# Reworking a minibinder against a PadR domain

The starting design was a 76-residue minibinder that laid its fourth helix against a Bacillota protein containing a PadR transcription regulator N-terminal domain. All structures and binding effects described here were computed, not measured.

Target sequence: MDEKLRKTYLPMTETAFYILLSLIEPRHGYAIIENVAGMTKNRIKLGPGTIYGSLSKMSKDGLIQIIQEESNRKIYQITETGKEILHLEKTRIEELYRNTRGI

Starting binder sequence: MTEEELKEFKEKIEKFSQNPKLSDSFRKVVKSLLDKSLEESLEYFDENEEKFFEFSEDEVDFIDFFYDFAYEYLKR

Binder V60 and I63 rested on target Y30, while binder Y67 and Y71 followed the target helix running through P48, G49, Y52 and G53. Binder D64 hydrogen-bonded to target H28, Y52 and the Y30 backbone, and formed a salt bridge with target R73.

## Variant 1

With D to E at position 61, D to Y at position 68 and R to Q at position 76, predicted affinity rose greatly over the start. Binder Y68 gave up hydrogen bonds to target Y76 and the K74 backbone but reached I66 while still touching Y52 and K74, suggesting that this patch suited a large ring.

Binder E61 traded a salt bridge with target R73 for packing and a hydrogen bond to target N72, and binder E57 paired with R73 instead. Position 76 made no lasting contact. No change was tested alone, and all three entered the working design.

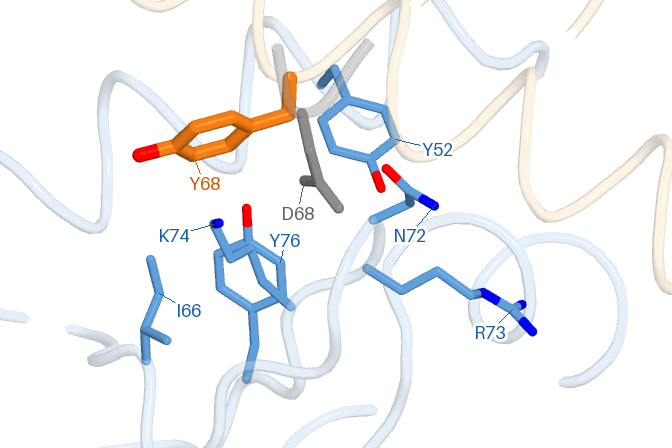
D to Y at position 68 near target Y52, I66 and K74, with the old side chain gray, the new one orange and target residues blue. Throughout, dashed lines are the polar contacts of just the one model drawn; a bond that most other predictions lack is treated as absent in the text.

## Variant 2

Changing E to A at position 43, V to I at position 60 and Y to M at position 71 appeared to impair modelled binding severely. Binder V60 had touched target Y30, and binder Y71 had hydrogen-bonded to the target G49 backbone. The variant could not be placed reliably, leaving the cause open.

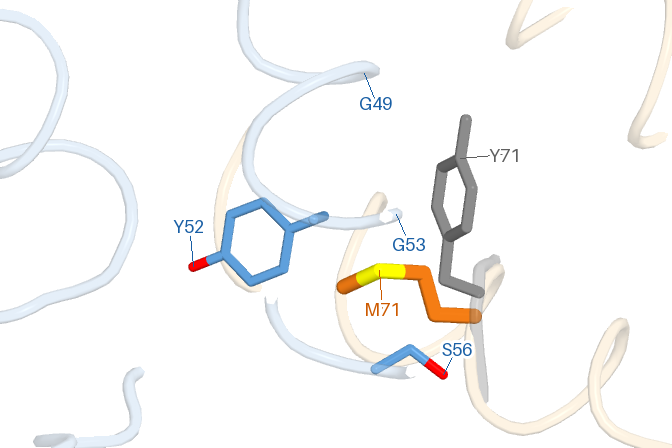
Y to M at position 71, overlaid on the earlier pose near target G49, Y52 and G53.

## Variant 3

The prediction for D to L at position 46, F to Y at position 53, Y to W at position 67 and Y to F at position 71 was much poorer binding. No dependable pose emerged. Tryptophan may have crowded target P48 and G49, and phenylalanine lacked the hydroxyl for bonding to the G49 backbone.

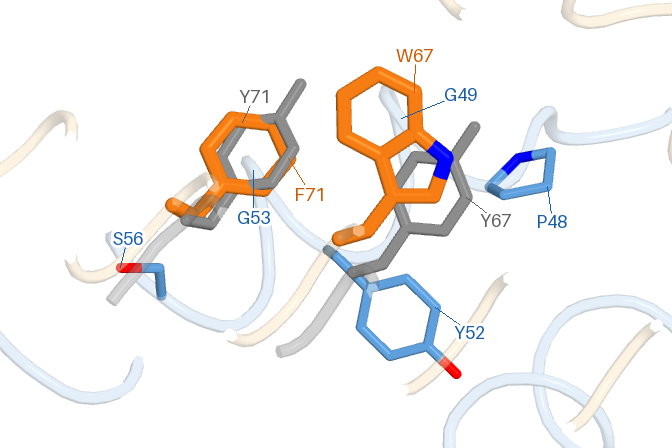
Y to F at position 71 and Y to W at position 67, beside target P48, G49 and Y52.

## Variant 4

With F to P at position 53 and Y to M at position 71, the binder was expected to bind far worse. Binder M71 touched target G53 and S56 but lost the tyrosine's contacts with G49 and Y52. Binder Y68 also left target Y52, so reduced coverage of that ring may have contributed.

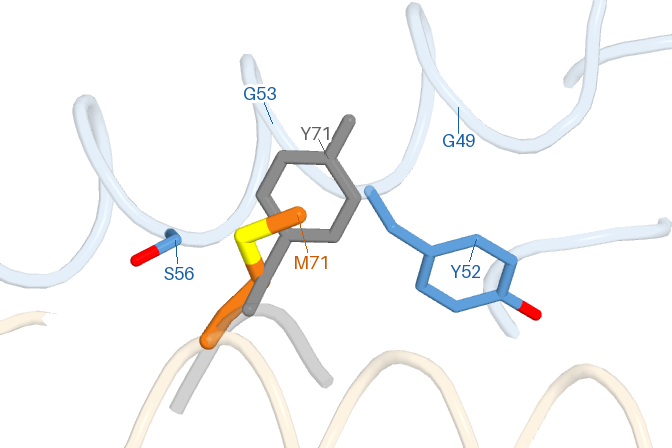
Y to M at position 71, with target G49, Y52, G53 and S56.

## Variant 5

In the model, E to K at position 49, F to Q at position 55, I to F at position 63 and D to K at position 64 probably impaired recognition severely. The binder's placement was uncertain. Lysine put a positive charge where binder D64 had paired with target R73, a plausible source of repulsion.

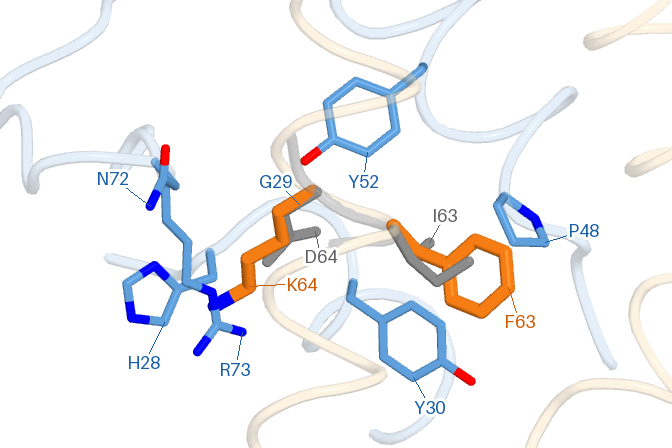
D to K at position 64 and I to F at position 63, overlaid on the earlier pose near target Y30 and R73.

## Variant 6

With E to V at position 49, V to I at position 60 and Y to G at position 67, the computed interaction was greatly weakened. Binder Y67 had covered target P48, G49 and Y52, whereas glycine only grazed Y52 and may also have loosened the helix. Binder V49 scarcely reached target P48, while binder I60 stayed on target Y30.

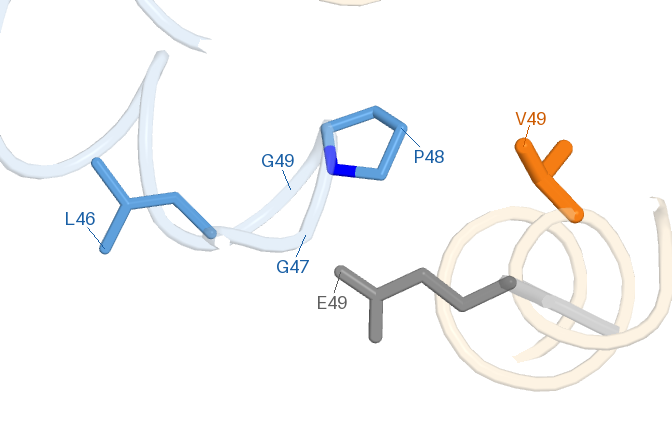
E to V at position 49, beside target G47 and P48.

## Variant 7

Predicted affinity fell far below the working design's after F to P at position 53, E to F at position 61 and Y to F at position 67. The binder sat differently. Its F61 lost hold of target N72 and R73, and its F67 retained only target P48. The removed polar groups may have helped orient the helix.

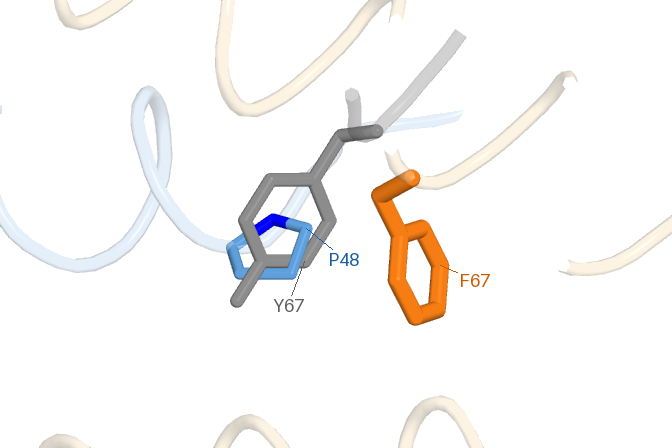
Y to F at position 67 near target P48, with the old binder overlaid on the new pose.

## Variant 8

Changing F to E at position 53, I to N at position 63 and D to H at position 64 appeared to damage predicted binding badly. No trustworthy pose was found. Asparagine plausibly suited target Y30 and P48 less than a nonpolar side chain did, and histidine could not replace the salt bridge to target R73.

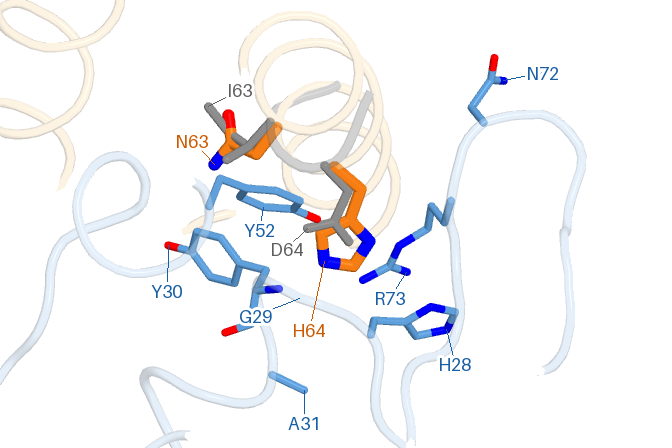
D to H at position 64 and I to N at position 63, overlaid on the earlier pose near target Y30, Y52 and R73.

## Variant 9

For D to P at position 24, E to R at position 49, F to P at position 53 and Y to E at position 68, the computed result was poorer binding. Binder E68 regained the hydrogen bond to the target K74 backbone but lost I66, suggesting that nonpolar packing mattered more here. Binder R49 kept target P48 but lost G47.

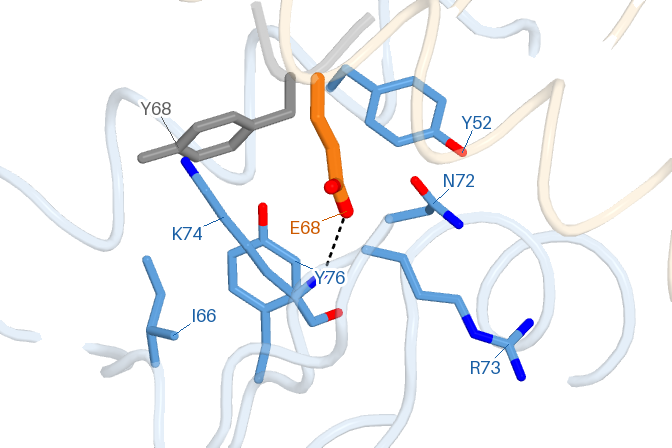
Y to E at position 68, among target Y52, I66 and K74.

## Variant 10

With F to K at position 16, E to Q at position 61, D to E at position 64 and F to Q at position 65, much weaker binding was expected. The complex was too uncertain to read. Both binder phenylalanines had leaned on target N72, and glutamate, though still acidic, may have been too long for the bonds made by binder D64.

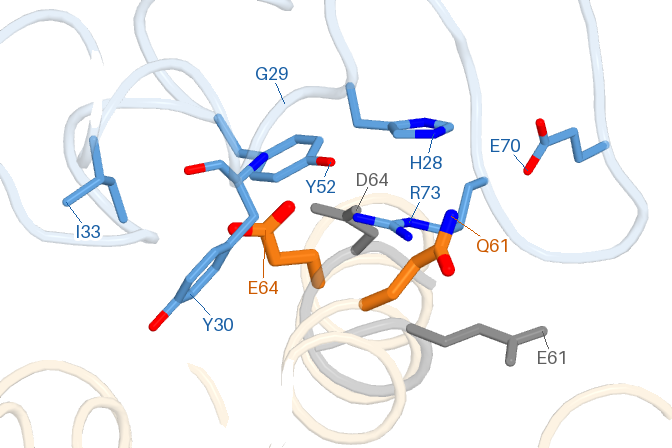
D to E at position 64 and E to Q at position 61, overlaid on the earlier pose near target Y30, Y52 and R73.

## Variant 11

According to the model, E to Q at position 49 and E to A at position 50 probably enhanced recognition. Binder Q49 kept target P48 and lost G47, while position 50 had no steady partner before or after. These contacts did not explain the gain, though removing negative charge may have helped. Both changes joined the working design.

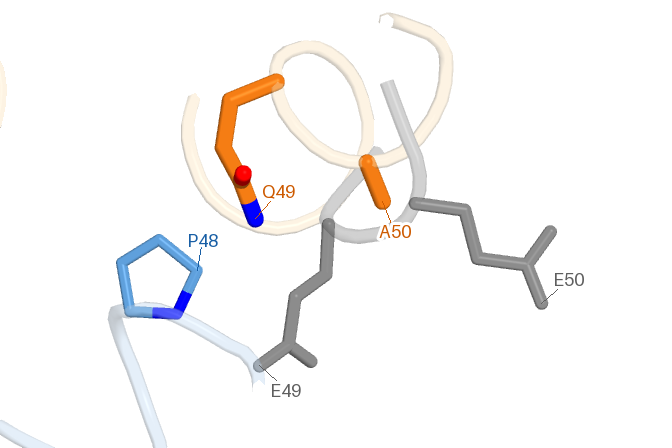
E to Q at position 49 and E to A at position 50 near target P48, with the old binder overlaid on the new pose.

## Variant 12

After K to L at position 12, E to M at position 61, F to Y at position 65 and Y to P at position 67, the predicted interaction was much weaker. Binder K12, E61 and the F65 backbone had hydrogen-bonded to target N72. No pose was reliable, but the side-chain bonds were presumably lost, and proline may have distorted the fourth helix.

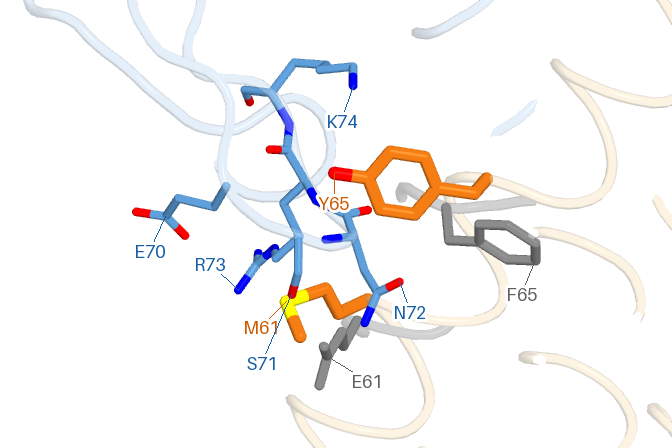
E to M at position 61 and F to Y at position 65, overlaid on the earlier pose near target N72 and R73.

## Variant 13

Computed affinity dropped steeply with K to S at position 12, F to L at position 16, D to M at position 64 and Y to I at position 71. The binder shifted, and its M64 lay against target G29 and I51 without the aspartate's polar bonds. Binder S12 and L16 lost target N72, and binder I71 kept only target Y52.

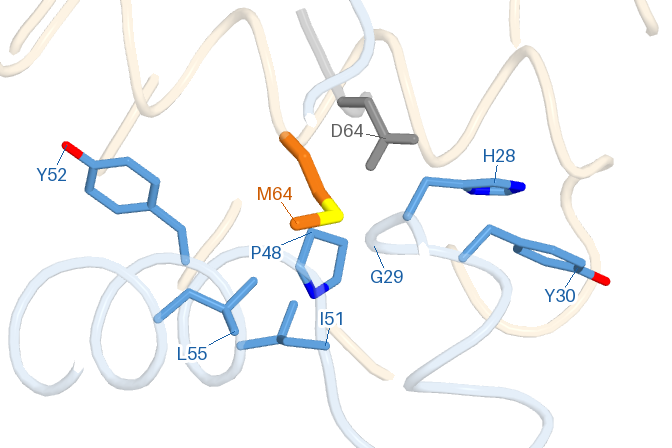
D to M at position 64, near target G29, Y30 and I51.

## Variant 14

Changing M to P at position 1, F to P at position 53, V to I at position 60 and Y to M at position 71 appeared to improve modelled binding. Binder M71 added target G49 to the tyrosine's contacts with Y52 and G53. Binder I60 stayed on target Y30, binder E72 gained a hydrogen bond to target S56, and neither proline made lasting contact.

The same P53 and M71 had fared badly in variant 4, where methionine missed target Y52, so their effect seemed to depend on the surrounding sequence. All four changes entered the working design.

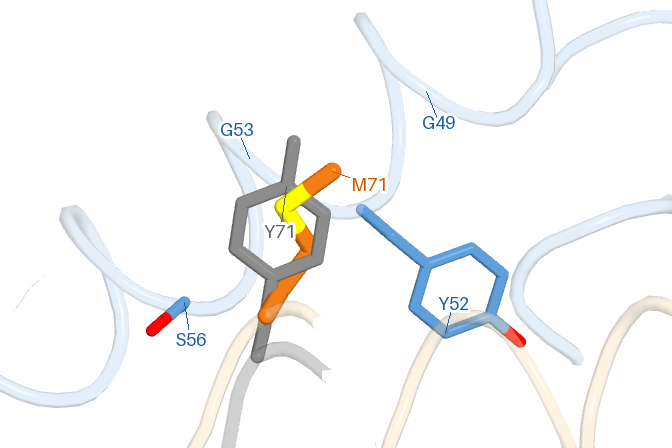
Y to M at position 71, beside target G49, Y52, G53 and S56.

## Variant 15

The prediction for D to E at position 46, F to V at position 55, E to M at position 61 and D to Y at position 64 was far poorer binding. No convincing arrangement emerged. Bulky tyrosine probably could not replace binder D64 among target Y30, Y52 and R73, nor methionine the hydrogen bond to target N72.

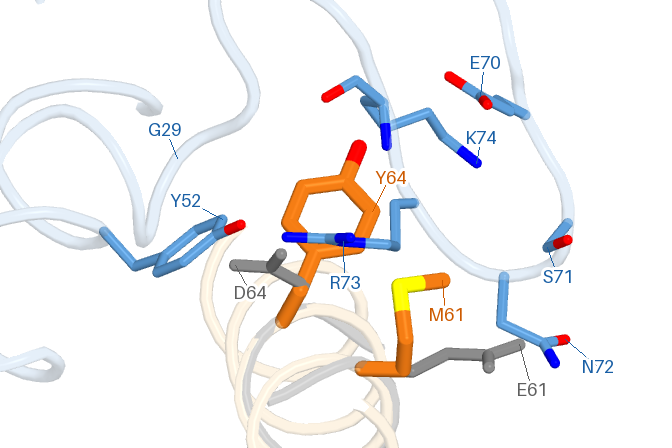
D to Y at position 64 and E to M at position 61, overlaid on the earlier pose near target Y52, N72 and R73.

## Variant 16

With E to L at position 14 and N to E at position 48, the binder was expected to bind about as well as before. Neither position engaged the target steadily in either form, and the changes were not kept.

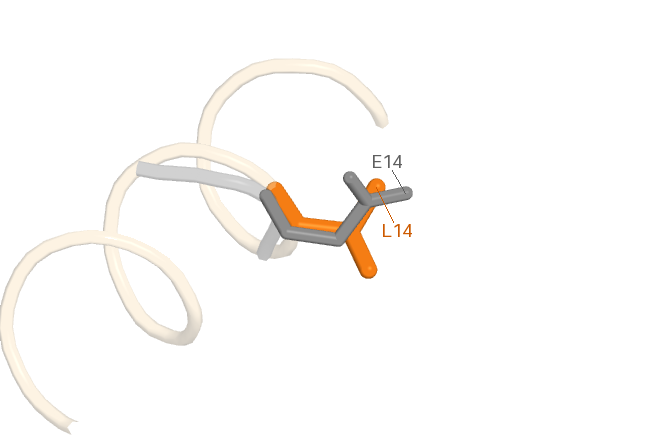
E to L at position 14, with no target residue close enough to draw.

## Variant 17

In the model, Y to Q at position 68, E to N at position 72 and Q to T at position 76 probably impaired recognition. Binder Q68 hydrogen-bonded to the target backbone at N72 and K74 but lost I66, echoing variant 9. Binder N72 also lost the glutamate's bond to target S56, so either loss could have mattered.

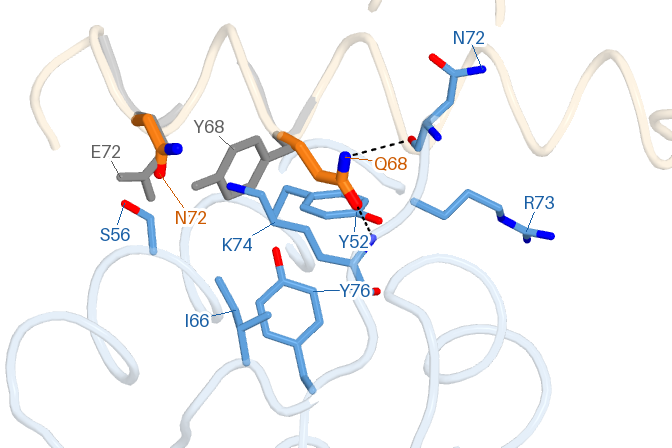
Y to Q at position 68 and E to N at position 72, near target S56, I66 and K74.

## The resulting design and what the target wants

Variant 14 was the best overall, with a confidently modelled interface and far better predicted binding than the start. It carried P1, Q49, A50, P53, I60, E61, Y68, M71 and Q76.

Final binder sequence: PTEEELKEFKEKIEKFSQNPKLSDSFRKVVKSLLDKSLEESLEYFDENQAKFPEFSEDEIEFIDFFYYFAMEYLKQ

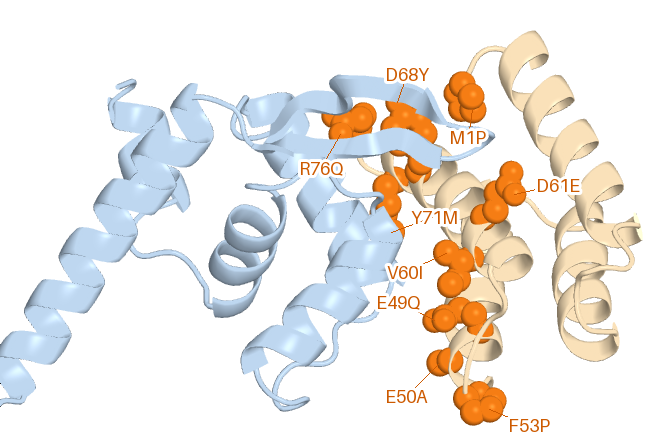
The final complex, with the target pale blue, the binder pale orange and side chains that differ from the start as orange spheres.

The predictions favored an interface carried by the binder's fourth helix, with a short acidic side chain at position 64 bonding to target Y30, Y52 and R73, and glutamate at position 61 reaching target N72. Around these, they favored nonpolar binder residues at positions 60 and 63 on target Y30, tyrosine at position 67 over target P48, G49 and Y52, and tyrosine at position 68 reaching target I66. Binder position 71 accepted tyrosine or, in the right setting, methionine lying against target Y52.

The predictions argued against replacing binder D64, putting glycine or proline at position 67, or trading the ring at position 68 for a smaller polar side chain. Because the changes always came in groups, these preferences remained inferences.